# Fitting a minibinder to a tryptophan-bearing face of a PadR regulator

A tryptophan sits on a strand of the target, a PadR family transcriptional regulator from Planctomycetota. Beside it runs a stretch of alternating arginines and lysines, and nearby helices present tyrosines, prolines and glycines. A 70-residue minibinder meets this surface with its helices 1 and 3. All structures and binding effects described here come from prediction, not measurement.

Target sequence: MARRPAFDLIHGATDLLVLSILADGRAYGYAITKQLAARSEGAVRLTPGVLYPLLHKLEKQGLLLSSWETVQAEGNEDGRGRKRKWYRLSAKGRRRLEQRAAAHRAYQAVIESFLPRPKEEAG

Starting binder: SRYFNDEEMHDFIDRIIQFHYEGKKDKLIKAILKNIDKLSPEYREYFIRYLRENYDEGDKDIQEVIKKLQ

Each variant is built from, and compared with, the best design so far, called the baseline. Edits always refer to the binder.

## The central helix and the strands

The Ile13Met/Tyr46Thr variant is predicted to improve binding. In helix 1, Ile13 touches only target Tyr52, while the longer Met13 also reaches Pro48. In helix 3, Tyr46 lies against target Gly49, Tyr52 and Pro53, whereas Thr46 just grazes Pro48 and Gly49. The binder also repositions, so neither edit can take sole credit. Both enter the baseline.

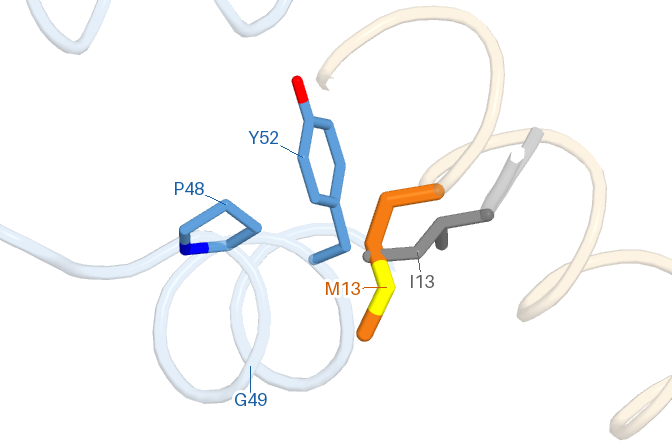
Ile13Met near target Pro48, Gly49 and Tyr52, with the old side chain gray, the new one orange and target residues blue. Each close-up shows one of several predicted models, with close polar atoms joined by dashes; some don't hold up in repeat predictions, and the text doesn't count them.

Benchmarked against this baseline, Tyr21Glu ranks higher for predicted binding. Tyr21, late in helix 1, rests on target His56. With the binder shifted, Glu21 lies against target Trp68, hydrogen-bonds to it and forms a salt bridge with Lys85. A carboxylate plausibly suits this pairing of an indole NH and a positive charge. Binder Asp14 also gains a hydrogen bond to the Lys85 backbone. Glu21 is carried forward.

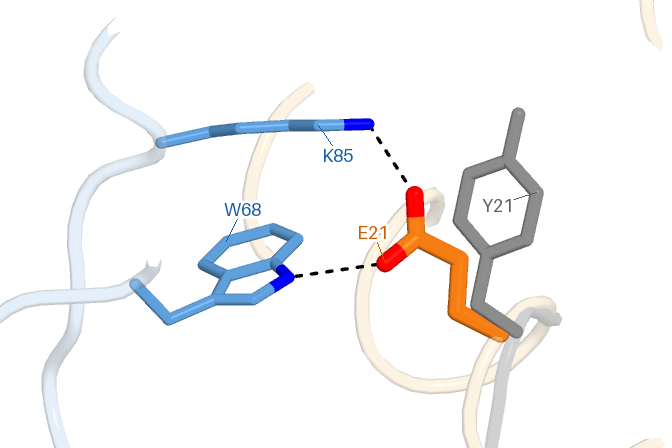
Tyr21Glu with target Trp68 and Lys85, the old binder laid onto the new pose.

The Met13Ile/Asp14Glu variant is modelled as neither a stronger nor a weaker binder. Ile13 touches target Pro48 as well as Tyr52. Asp14 contacts target Trp68, Arg84 and the Lys85 backbone, while Glu14 keeps Trp68 but turns to hydrogen-bond with Tyr52. The baseline stands.

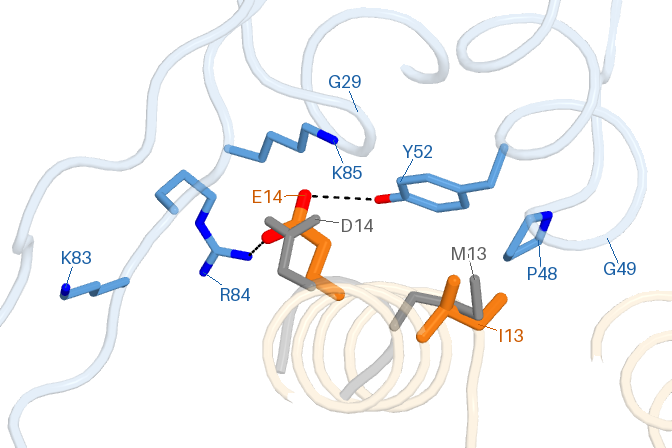
Met13Ile/Asp14Glu near target Pro48, Tyr52, Arg84 and Lys85.

Should the binder carry Asp14Glu alone, its affinity is expected to hold about steady. Glu14 keeps the aspartate's contacts and adds a salt bridge to target Arg84, but binder Glu7 loses its own bridge to that arginine. One ion pair seems simply to replace another, and the edit is not kept.

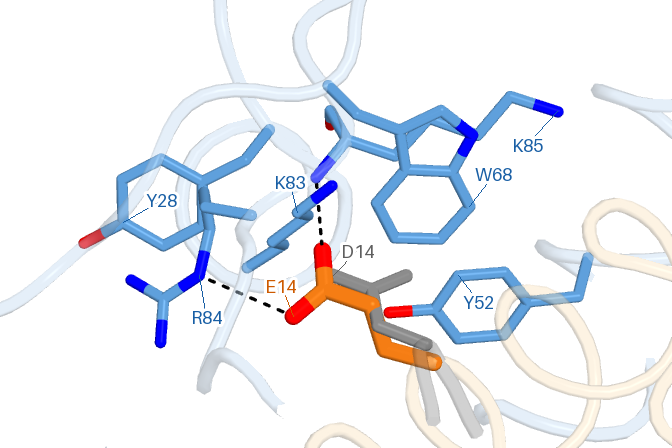
Asp14Glu among target Tyr52, Trp68, Arg84 and Lys85.

## Position 21 and helix 3

When Glu21Lys/Glu53Arg is introduced, predicted binding is greatly weakened. Lys21 gives up target Trp68 for His56 and a salt bridge with Glu59, and it sits near the like charge of Lys85. The binder shifts, and its Asp14 loses the Lys85 backbone bond. Binder position 53 has no stable target contact before or after, so the charge reversal at 21 is the likelier cause.

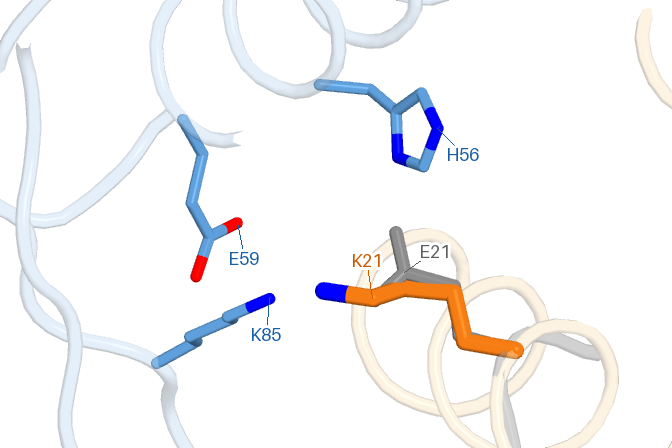
Glu21Lys with target His56, Glu59 and Lys85, the old binder laid onto the new pose.

Glu21Ala/Glu42Lys sharply reduces computed binding. Ala21 cannot make the glutamate's polar contacts and settles on target His56 as the binder moves. In helix 3, Glu42 only brushes target Thr47, and Lys42 finds no lasting partner. Losing the Trp68 and Lys85 contacts may be enough to explain the drop, though Lys42 could contribute.

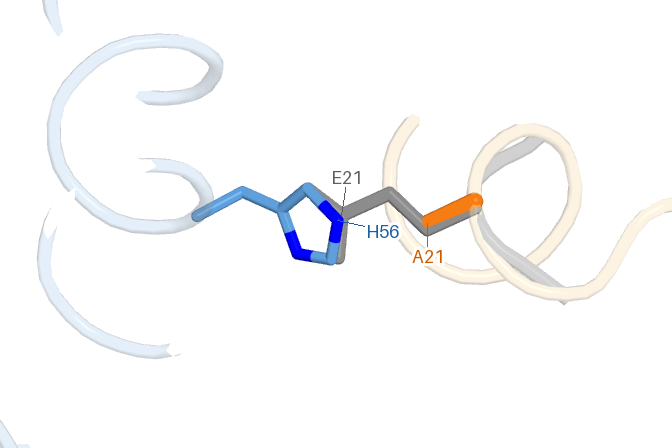
Glu21Ala beside target His56, the old binder laid onto the new pose.

## Along helix 1

Against the baseline, Asp11Asn/Met13Ile ranks far lower for predicted binding. The variant cannot be placed reliably on the target, so its contacts are unknown. Asparagine lacks the charge with which Asp11 pairs with target Arg82 and Arg84, but position 13 changes too.

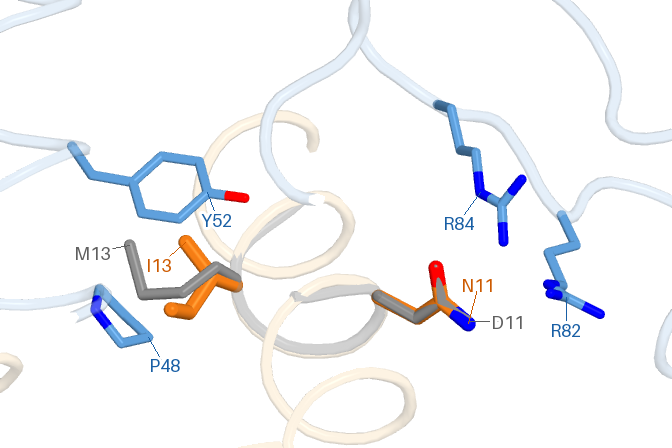
Asp11Asn/Met13Ile laid onto the earlier pose, with target Pro48, Tyr52, Arg82 and Arg84.

Met13Ile alone is modelled as a much weaker binder. Met13 contacts target Tyr52; Ile13 contacts both Tyr52 and Pro48, and the binder shifts. These contacts do not explain the loss. The branched side chain may fit less easily, but its cost evidently depends on context, since it is tolerated alongside Glu14. The preceding result therefore cannot be pinned on Asn11.

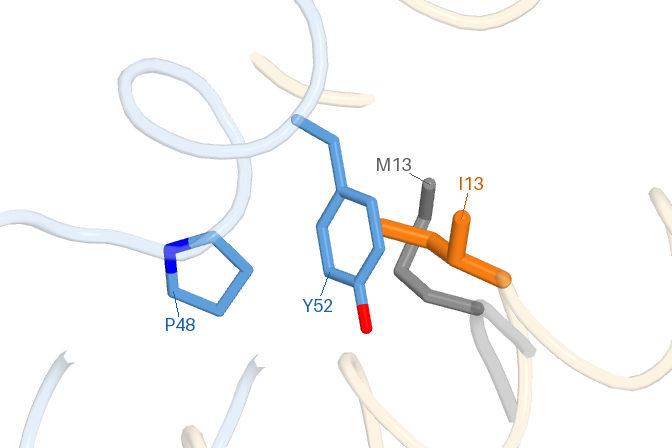
Met13Ile against target Pro48 and Tyr52.

With His10Val/Asp11Glu, affinity is expected to fall steeply. His10 nestles among target Tyr30, Pro48 and Tyr52, hydrogen-bonding to the Tyr30 backbone and to Tyr52. Valine keeps the nonpolar contacts but has no side-chain group for those bonds. Glu11 retains the bridge to target Arg82 and loses the one to Arg84. Either loss could matter.

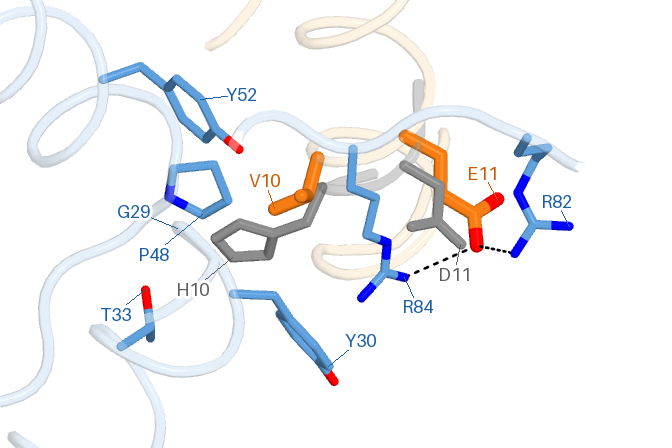
His10Val/Asp11Glu near target Tyr30, Pro48, Tyr52, Arg82 and Arg84.

When His10Thr/Glu42Tyr is introduced, modelled binding is much weaker. Thr10 still touches target Tyr30 and Tyr52, but loses Pro48 and the histidine's hydrogen bonds, perhaps because it is too short. Tyr42 goes beyond the glutamate's light contact, hydrogen-bonding to target Thr47 and meeting Gly49. The binder also shifts, so the two effects are hard to separate.

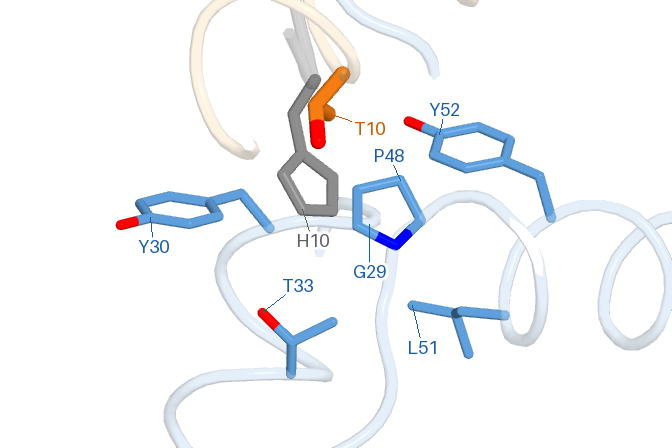
His10Thr with target Tyr30, Thr33, Pro48 and Tyr52.

Glu21Asp greatly reduces predicted binding, and no dependable arrangement of the complex emerges. Aspartate keeps the charge but is one methylene shorter. Reaching target Trp68 and Lys85 together probably requires glutamate's length as well as its carboxylate.

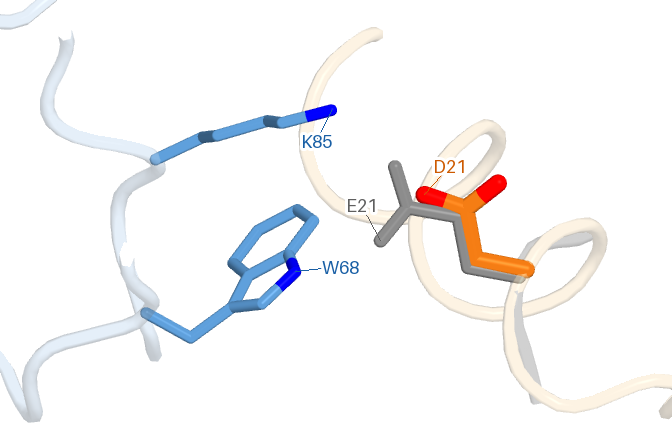
Glu21Asp laid onto the earlier pose, with target Trp68 and Lys85.

His10Gln/Asp14Ser ranks far below the baseline for predicted binding. Its placement is also uncertain, leaving no new contacts to interpret. The edits remove both the ring between target Tyr30 and Tyr52 and the acid beside Arg84 and Lys85, and either may be responsible.

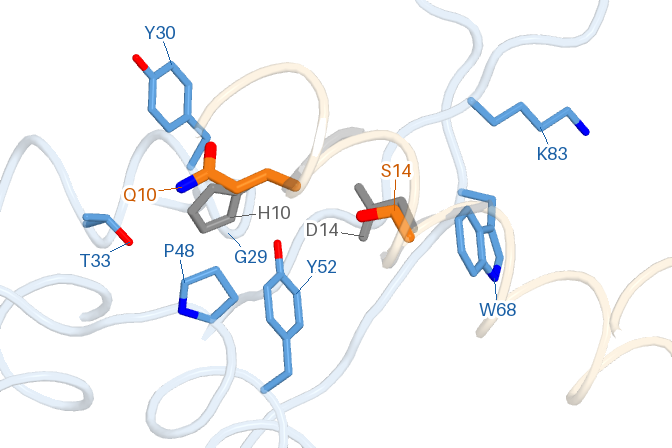
His10Gln/Asp14Ser laid onto the earlier pose, near target Tyr30, Tyr52, Trp68 and Lys83.

## Helix 3 and the basic strand

The Glu42His variant is modelled as the weaker binder. His42 makes fuller contact with target Thr47 than Glu42 does, so the contacts do not account for the decline. Removing a negative charge opposite a basic target is one possible reason.

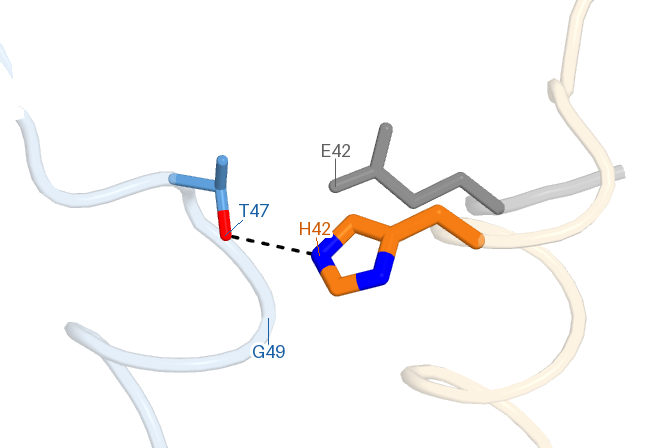
Glu42His beside target Thr47 and Gly49.

Should the binder carry Asp14Glu/Thr46Tyr, its affinity is predicted to rise. Thr46 touches only target Gly49, while the restored tyrosine also covers Pro53, a good partner for an aromatic ring. Glu14 leaves target Trp68, keeps the Lys85 backbone bond and takes over the Arg84 salt bridge from binder Glu7. Binder Arg15 and Glu22 newly engage target Lys83, and Met13 reaches Pro48. Since Asp14Glu alone changes little, the gain probably comes from Tyr46 or from the combination. Both edits enter the baseline.

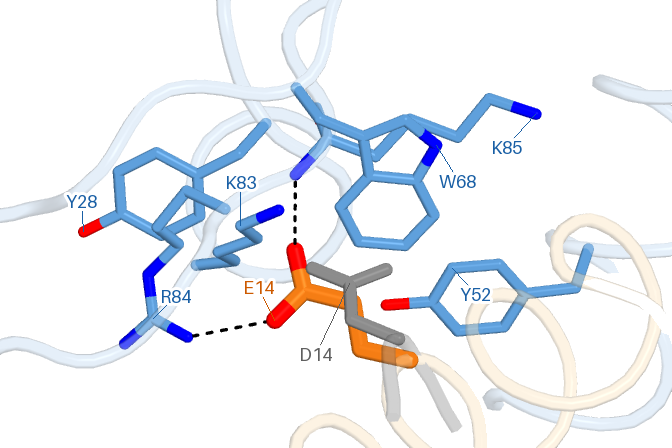
Asp14Glu with target Tyr52, Trp68, Lys83, Arg84 and Lys85.

When Arg15Tyr/Tyr46His is introduced, predicted binding is sharply weakened. Arg15 hydrogen-bonds to the target Lys83 backbone despite lying near Arg82, whereas Tyr15 holds no stable contact. His46 keeps target Gly49 but trades Pro53 for a hydrogen bond to Thr47. Binder Glu14, Glu22 and Tyr43 also lose polar contacts, so the damage appears spread across both helices.

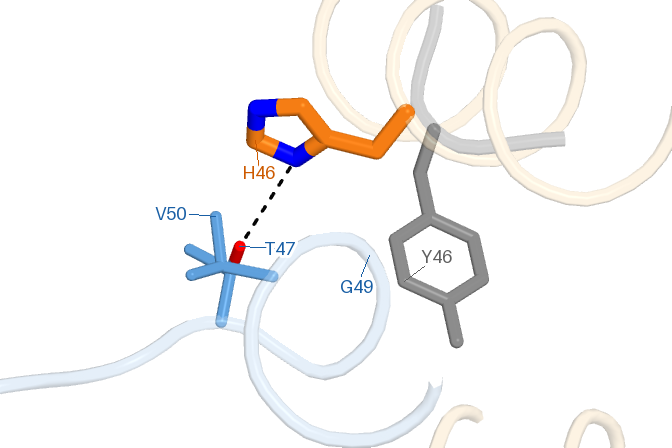
Tyr46His near target Thr47, Gly49 and Val50, the old binder laid onto the new pose.

Glu7Ser/Asp11Gln reduces computed binding. Ser7 touches target Tyr30 as Glu7 does, but Gln11 replaces the salt bridge to target Arg84 with a glancing contact on Arg82. Binder Arg15 also loses its backbone bond. Removing two acids near these arginines is a plausible cause.

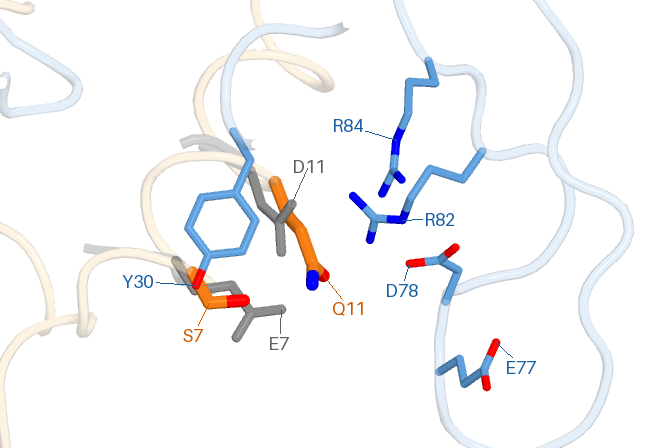
Glu7Ser/Asp11Gln near target Tyr30, Arg82 and Arg84.

## The interface as a whole

The best design differs from the start by Ile13Met/Asp14Glu/Tyr21Glu, with Tyr46 restored. Its predicted binding is far better than the starting binder's, and its interface is modelled with confidence.

Final binder: SRYFNDEEMHDFMERIIQFHEEGKKDKLIKAILKNIDKLSPEYREYFIRYLRENYDEGDKDIQEVIKKLQ

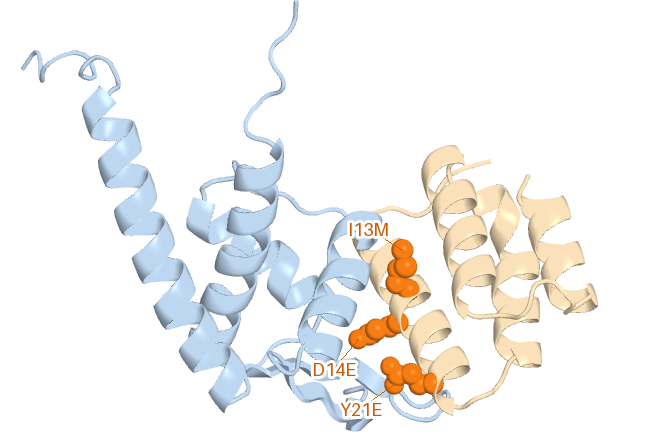
The final complex, target pale blue and binder pale orange, with side chains that differ from the start as orange spheres.

The predictions favor acids along the side of helix 1 that faces the target's basic strand. The clearest case is glutamate at binder position 21, long enough to reach both Trp68 and Lys85. Asp11 and Glu14 pair with target Arg84, although aspartate also serves at 14, while Arg15 and Glu22 engage Lys83.

Against the target's helices, the predictions favor histidine at 10, for ring contacts and hydrogen bonds near Tyr30 and Tyr52, and flexible methionine at 13, over Pro48 and Tyr52. Tyrosines at 43 and 46 cover target Pro48, Gly49 and Pro53.

They argue against shortening Glu21, replacing Glu42 with histidine, or putting isoleucine at 13 beside Asp14. With less certainty, because the edits come in pairs, they also disfavor replacing His10 or Asp11, and neutralizing or reversing the charge at 21.